# Editing an antibody Fv against a sigma-70 region 4 protein

The starting design is an antibody Fv set against a largely helical surface of an RNA polymerase sigma-70 region 4 domain-containing protein from Mycobacteriaceae.

Target: MGRMRVAEAMAGLPEAHRAVLNRAYYLGWTTGKIAEDLGIAEVTVKSRLHDALHRLKLTLAATGCDTAPGT

Starting design: VH: EVQLVQSGAEVKKPGESLKISCKGSGYDSIFFILGWVRQMPGKGLEWMGYIFLYDSITRYSEKFKVQVTISADKSISTAYLQWSSLKASDTAMYYCARHFAGGNSDDKRDVWGQGTLVTVSS VL: DIVMTQTPLSLSVTPGQPASISCRSSQSLLDDDGNNLLHWYLQKPGQSPQLLIYEASNRASGVPDRFSGSGSGTDFTLKISRVEAEDVGVYYCMQDFGITYTFGQGTKVEIK

Co-folded model of the target and the binder:
Amino acid sequence: MGRMRVAEAMAGLPEAHRAVLNRAYYLGWTTGKIAEDLGIAEVTVKSRLHDALHRLKLTLAATGCDTAPGT
Amino acid sequence: EVQLVQSGAEVKKPGESLKISCKGSGYDSIFFILGWVRQMPGKGLEWMGYIFLYDSITRYSEKFKVQVTISADKSISTAYLQWSSLKASDTAMYYCARHFAGGNSDDKRDVWGQGTLVTVSS
Amino acid sequence: DIVMTQTPLSLSVTPGQPASISCRSSQSLLDDDGNNLLHWYLQKPGQSPQLLIYEASNRASGVPDRFSGSGSGTDFTLKISRVEAEDVGVYYCMQDFGITYTFGQGTKVEIK
Repeated sequence: MGRMRVAEAMAGLPEAHRAVLNRAYYLGWTTGKIAEDLGIAEVTVKSRLHDALHRLKLTLAATGCDTAPGT
Repeated sequence: EVQLVQSGAEVKKPGESLKISCKGSGYDSIFFILGWVRQMPGKGLEWMGYIFLYDSITRYSEKFKVQVTISADKSISTAYLQWSSLKASDTAMYYCARHFAGGNSDDKRDVWGQGTLVTVSS
Repeated sequence: DIVMTQTPLSLSVTPGQPASISCRSSQSLLDDDGNNLLHWYLQKPGQSPQLLIYEASNRASGVPDRFSGSGSGTDFTLKISRVEAEDVGVYYCMQDFGITYTFGQGTKVEIK
């Protein structure tokens, strides 16, 4: 139930968000390096990371973390 | 254990095309960059470029960006290095490597393939 | 591309004696998180390169304590406290700070 639904939720993210998130998390790159690699402003990288985390939270809530109230 | 296995040695003539491969095994993961490194006979290591298997985005060193193409098939965890028209100066050992990734990655190991010797001669 | 310069290019060492290799980069390798993105590799004769030190000073898994790395910014040093016969090979520094990576020229270490 609380299994890797995160992987499914990530697949639902826009590609631009996944490009940034996967580089930050799996490659451990700084937002500056990600910005240079993707050819975008660093502020855009930061914005996309924040948006990606927000969308993941909404998706996980919507798929019913079984209303896991934190109990 | 994660391993990189490269395709076998190649003997080619100038003008021929070639595609060599590097297959990852061990854990099924596409969240790595795979780099290619050239070592000409008796010379040092030269970094050529990398591919992020997840989205196939590539980066090349300035020296190699018009000389080779790096690609991947993430369904089989395999990266490729290819030439459309080989030159004698392409004679070298070619390594693939999964370079160390810092940060929050659970897999922080640096892994190298065994190398593919490419010989281009008339 | 970031230029990496190693000195010396060749080193002949009496077994049991220390060795020191210098690497200098054309720009700072210190990232925004305070990590120096400089790594040391050893290529033993007839083998693929292997990671010794990552992020300037951290030993990779299985690397003996006699290997240590230091430095920051543009100047880095690899030290072998007591060279053994198995340490023969070519040592490379490498940077992954930029989006294009580069190796130093290599330092060949031999036993006298």

Every structure and effect described here is computed by prediction, not measured. Numbering is sequential along each chain; binder residues are marked heavy or light, and the rest are the target's.

Heavy F31, I33, Y50, F52 and A101 cover a patch formed by target N22, R23, Y26, L27 and W29. Salt bridges flank it, from heavy D55 to R23 and heavy R59 to D37. The light chain reaches T30, K33, E36 and D37. Each trial edits the best design so far, called the template.

## Trial 1: light G98Y

As long as it carries light G98Y, the binder is predicted to underperform the template. The glycine in CDR-L3 only grazes target K33. The tyrosine variant has no reliable pose, so contacts cannot explain the loss.

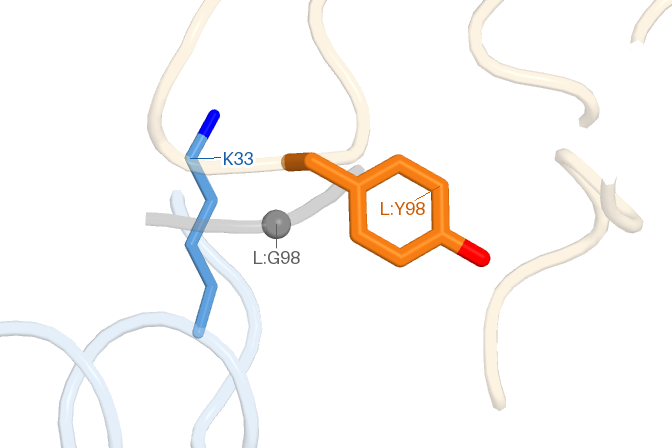
Light G98Y beside target K33, with the old side chain gray, the new one orange and target residues blue. Throughout, dashed lines are the polar contacts of just the one model drawn; the text counts only contacts that most of the models share.

## Trial 2: heavy F52N and R59L

The variant with heavy F52N and R59L is a worse predicted binder than the template. In CDR-H2, the phenylalanine lies against N22, R23 and L27, while the arginine pairs with D37. The variant cannot be placed with confidence; losing either the ring or the charge could be responsible.

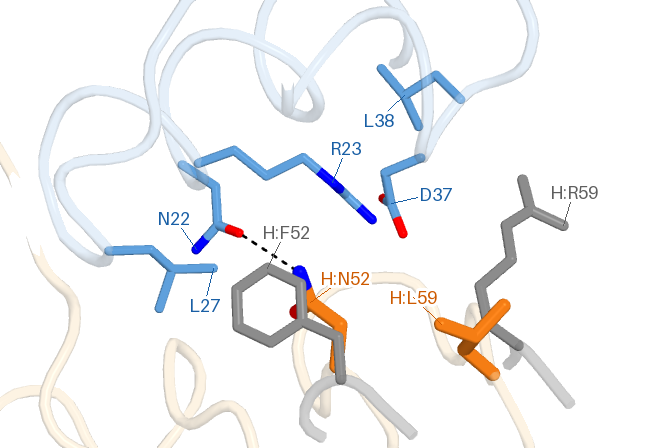
Heavy F52N and R59L with target N22, R23, L27, D37 and L38.

## Trial 3: heavy F52M and light I99H

If heavy F52M and light I99H are introduced, predicted binding suffers. A flexible chain replaces the ring over L27, and a polar ring replaces the isoleucine resting on E36 and D37. No dependable pose emerges, and the two effects cannot be separated.

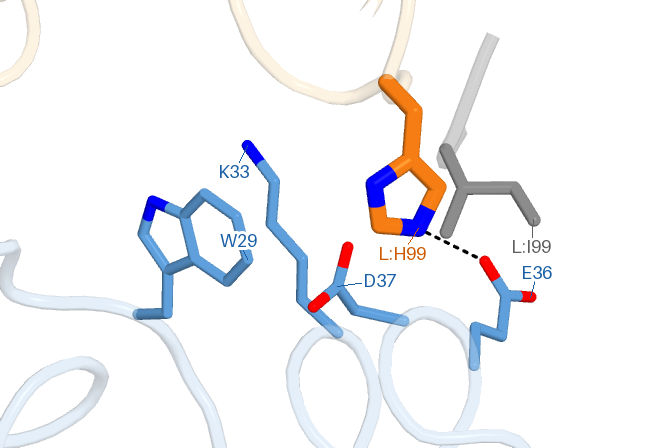
Light I99H with target W29, K33, E36 and D37.

## Trial 4: light G98H

With light G98H, the binder is expected to outbind the template, and the edit is kept. Where glycine only brushes K33, histidine lies against E36 and hydrogen-bonds to it, and the light I99 backbone also gains a bond to E36. Since tyrosine loses here, the benefit probably comes from histidine's particular size and donor geometry near the carboxylate.

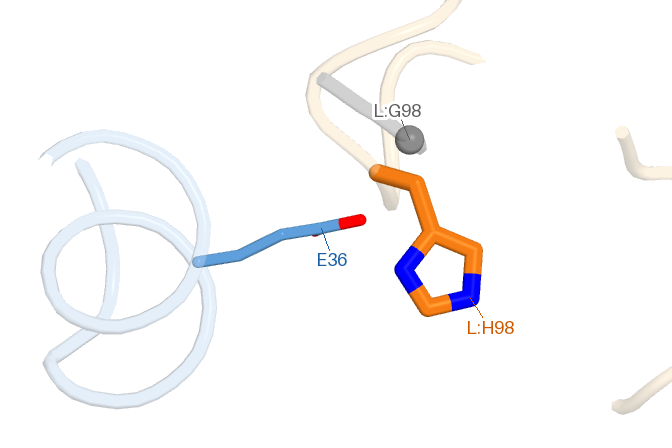
Light G98H with target E36.

## Trial 5: heavy N104G and D106G

The heavy N104G and D106G variant is modelled as a weaker binder than the template. The asparagine skims G28 and the aspartate has no stable contact; both glycines touch the target only lightly. CDR-H3 gains backbone bonds to G28 and K33, but heavy A101 shifts from L27 to W29 and light D31 leaves T30. The loop may become too flexible.

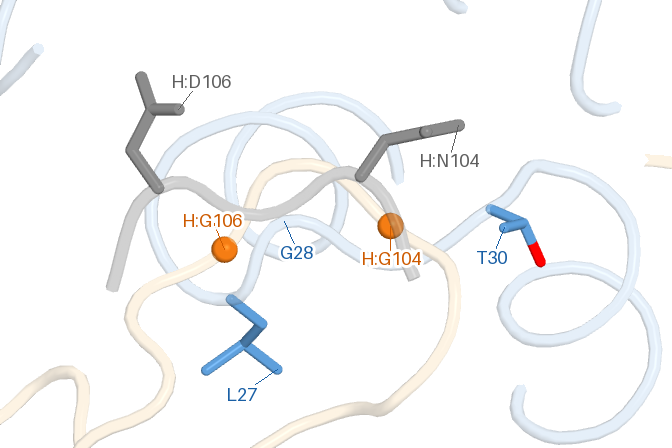
Heavy N104G and D106G near target L27, G28 and T30, with the old binder laid onto the new pose.

## Trial 6: heavy F31Y and D106G

Introducing heavy F31Y and D106G improves predicted binding, and both enter the template. Tyrosine covers N22 and Y26 just as phenylalanine does, and heavy position 106 has no lasting contact before or after. A hydroxyl may suit this partly polar edge, but the contacts neither explain the gain nor assign it to one edit.

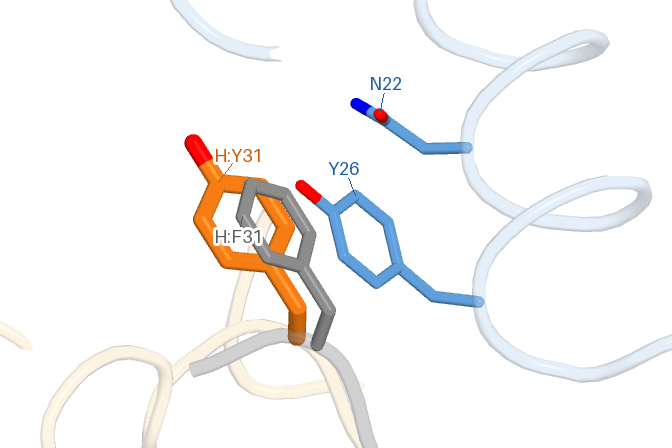
Heavy F31Y with target N22 and Y26.

## Trial 7: heavy Y31F and D55S

Carrying heavy Y31F and D55S, the binder is predicted to fall far below the template. The first edit takes the hydroxyl off the ring at N22 and Y26, and the second removes the charge paired with R23. The lost salt bridge is a plausible cause, though it is not tested alone and the new pose is uncertain.

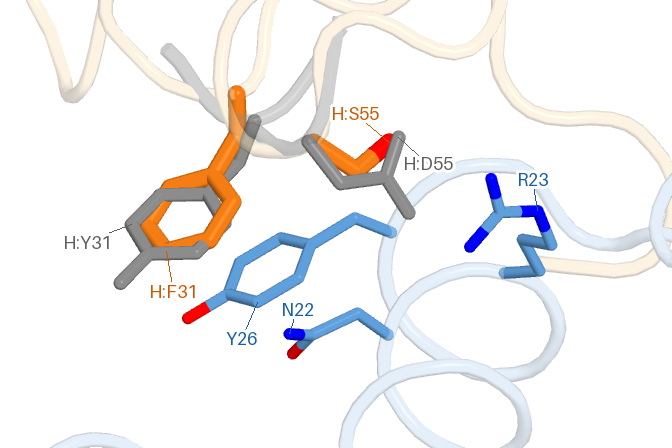
Heavy Y31F and D55S with target N22, R23 and Y26, the variant laid onto the earlier design's pose.

## Trial 8: heavy G103I and light D96N

The heavy G103I and light D96N variant is a far worse binder than the template in the prediction. A branched side chain replaces the glycine skirting G28, and the aspartate whose backbone bonds to K33 loses its charge. Loop strain and weaker attraction are both possible, with no trustworthy pose to distinguish them.

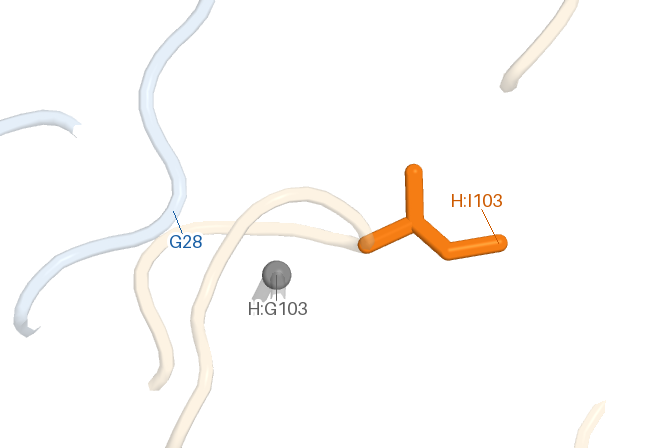
Heavy G103I near target G28, the variant laid onto the earlier design's pose.

## Trial 9: light D96N

If light D96N is made alone, predicted binding declines. The backbone bond to K33 survives, so the aspartate may contribute through longer-range attraction to that lysine or by shaping CDR-L3. The larger loss in trial 8 suggests that heavy G103I adds harm of its own.

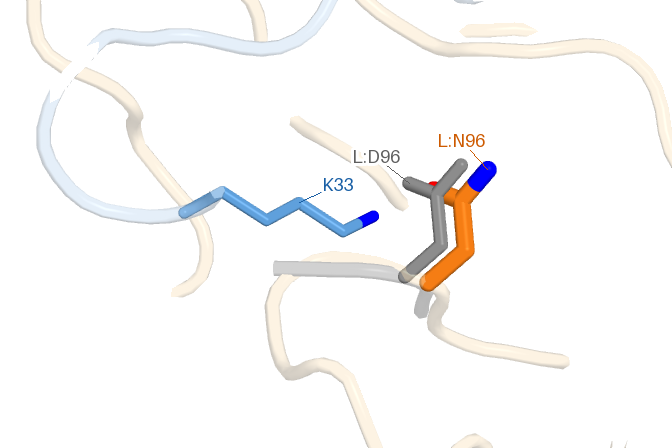
Light D96N with target K33.

## Trial 10: light D33Q

With light D33Q included, predicted binding tracks the template closely, and the edit is not kept. Both side chains merely brush T30, which suggests a tolerant spot in CDR-L1.

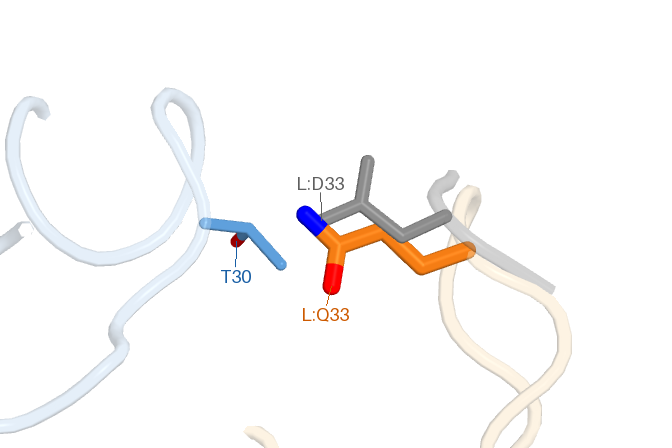
Light D33Q with target T30.

## Trial 11: light D32E and D96L

The light D32E and D96L variant is computed to bind far worse than the template and has no reliable pose. Glutamate retains the negative charge that sits near target E42, while leucine removes the one near K33. The latter fits trial 9, although either edit could contribute.

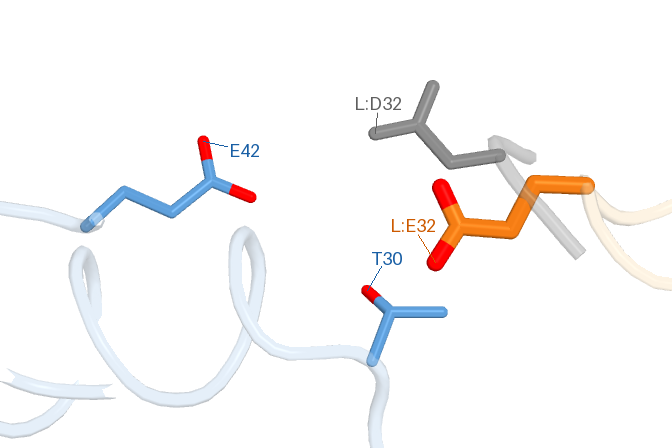
Light D32E with target T30 and E42.

## Trial 12: heavy I33L and light D33N

When heavy I33L and light D33N go in, predicted binding improves, and both are carried forward. Leucine keeps isoleucine's contacts with L27 and W29, and asparagine still only grazes T30. Elsewhere, heavy D28 gains a salt bridge to R3, and heavy S105 settles against Y25 and bonds to its backbone. Different branching may let the heavy chain seat better, but neither edit is isolated.

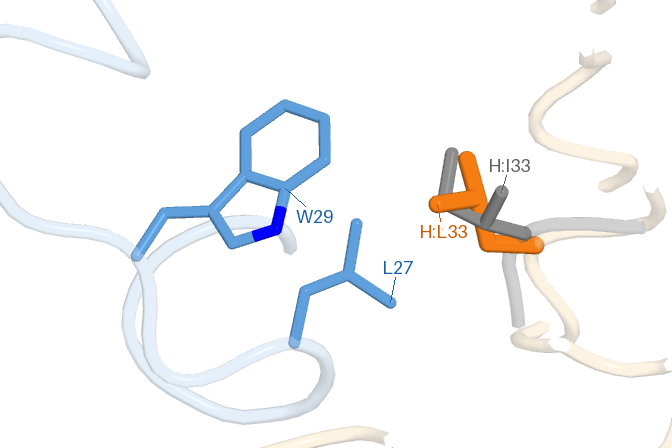
Heavy I33L with target L27 and W29.

## Trial 13: heavy F52K and S105D

As long as heavy F52K and S105D are present, the binder is expected to trail the template badly. Lysine still reaches R23 and L27 and even pairs with D37, but it brings positive charge beside R23, and heavy Y50 loses its bond to D37. Aspartate gives up serine's hold on Y25. The new salt bridge apparently cannot repay this disruption.

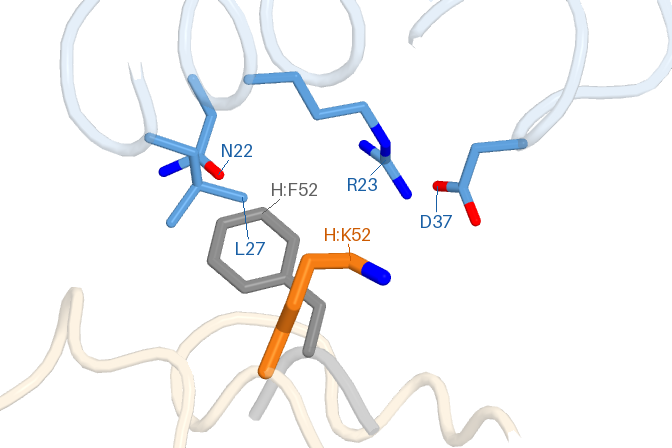
Heavy F52K with target N22, R23, L27 and D37.

## Trial 14: heavy A101E and light H98G

The heavy A101E and light H98G variant is a poorer predicted binder than the template. Glutamate keeps alanine's contact with L27 but puts a charge against a hydrophobic residue. Glycine surrenders histidine's bond to E36, reversing trial 4, and the heavy chain's contacts with R3 and Y25 also go. Both edits may cost something.

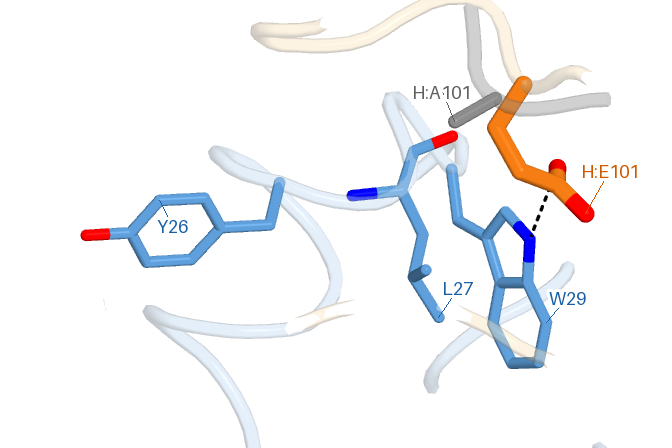
Heavy A101E with target Y26, L27 and W29.

## Trial 15: heavy S105G and light N33D

If heavy S105G and light N33D are introduced, predicted binding is essentially unchanged, and the template stands. Glycine loses serine's contacts with Y25, while aspartate skims T30 as asparagine does. Unless the edits offset each other, the Y25 bond seems to matter little.

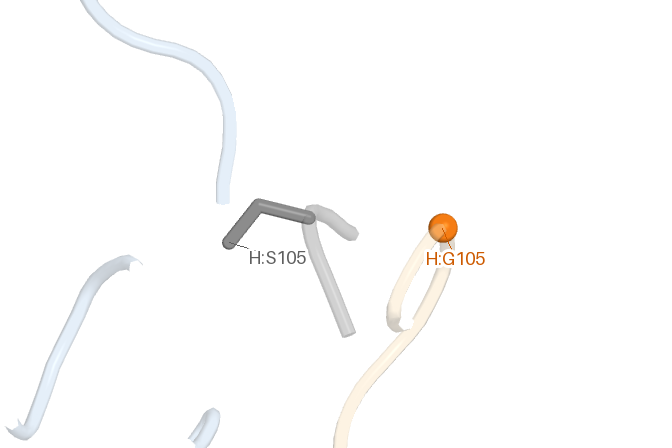
Heavy S105G, with the old binder laid onto the new pose and no target residue close enough to draw.

## Trial 16: heavy Y50H and F52V

With heavy Y50H and F52V, the binder is predicted to fall short of the template. Histidine holds neither of tyrosine's partners, W29 and D37, and valine scarcely reaches the surface that phenylalanine covers. Heavy D28 moves from R3 to A7 and Y26. The smaller side chains probably leave the centre underfilled.

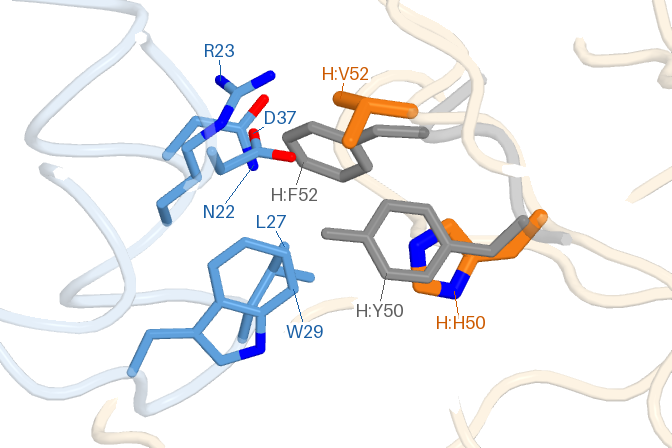
Heavy Y50H and F52V with target N22, R23, L27, W29 and D37.

## Trial 17: heavy Y27R and G103N

The heavy Y27R and G103N variant is modelled as about as good a binder as the template, which stays. Arginine abandons tyrosine's contact with M4, and asparagine loses glycine's light touch on G28. Heavy D28 trades R3 for Y26, and CDR-H3 drops its bonds to the Y25 and L27 backbones. These outlying contacts appear dispensable or replaceable.

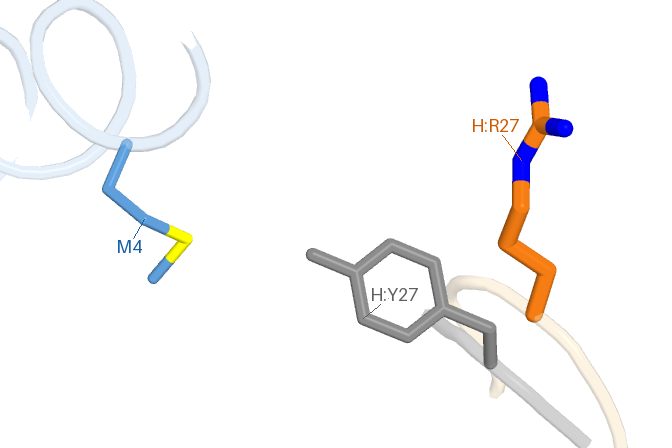
Heavy Y27R with target M4.

## Trial 18: light Y101R

Introducing light Y101R impairs predicted binding. Tyrosine lies along K33 and hydrogen-bonds to it, whereas arginine finds no stable partner, perhaps because the lysine repels it. The heavy chain's contacts with R3 and Y25 disappear too.

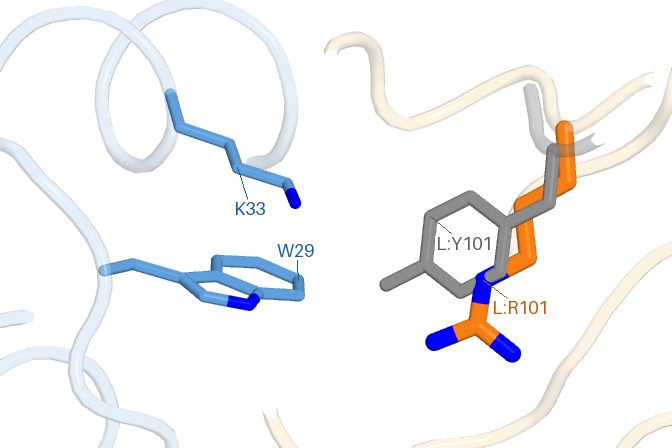
Light Y101R with target W29 and K33.

## The final design

The best design comes from trial 12 and carries heavy F31Y, I33L and D106G with light D33N and G98H. It is predicted to bind far better than the start, with moderate confidence in the modelled interface.

Final design: VH: EVQLVQSGAEVKKPGESLKISCKGSGYDSIYFLLGWVRQMPGKGLEWMGYIFLYDSITRYSEKFKVQVTISADKSISTAYLQWSSLKASDTAMYYCARHFAGGNSGDKRDVWGQGTLVTVSS VL: DIVMTQTPLSLSVTPGQPASISCRSSQSLLDDNGNNLLHWYLQKPGQSPQLLIYEASNRASGVPDRFSGSGSGTDFTLKISRVEAEDVGVYYCMQDFHITYTFGQGTKVEIK

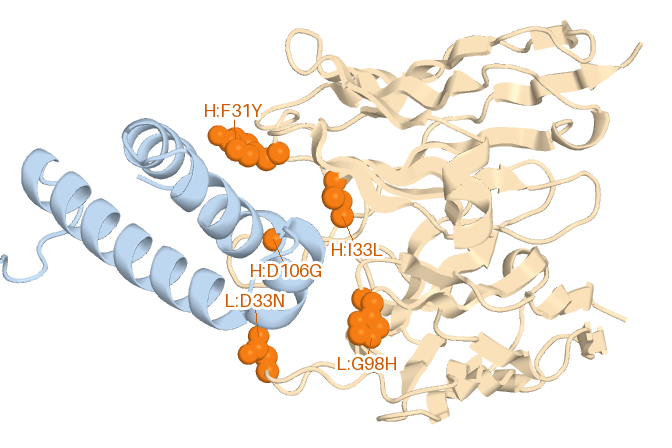
The final complex, with the target pale blue, the binder pale orange and side chains that differ from the start as orange spheres.

## What this target wants from a binder

The predictions favor a well-filled centre around target L27 and W29, with large aromatics at heavy 50 and 52 and nonpolar neighbours, here leucine at heavy 33 and alanine at heavy 101. Tyrosine at heavy 31 extends that cover over N22 and Y26. On the flanks they favor complementary charges: heavy D55 for R23 and heavy R59 for D37. These preferences rest on paired edits.

Single edits give clearer evidence in CDR-L3, where the predictions favor histidine at light 98 to bond with E36, and aspartate at light 96 and tyrosine at light 101 around target K33. Light 33 and heavy 27 and 105 appear tolerant.

The changes to avoid, by these predictions, are shrinking or charging the central aromatics, removing the flanking salt bridges, neutralizing light 96, and placing tyrosine at light 98 or arginine at light 101.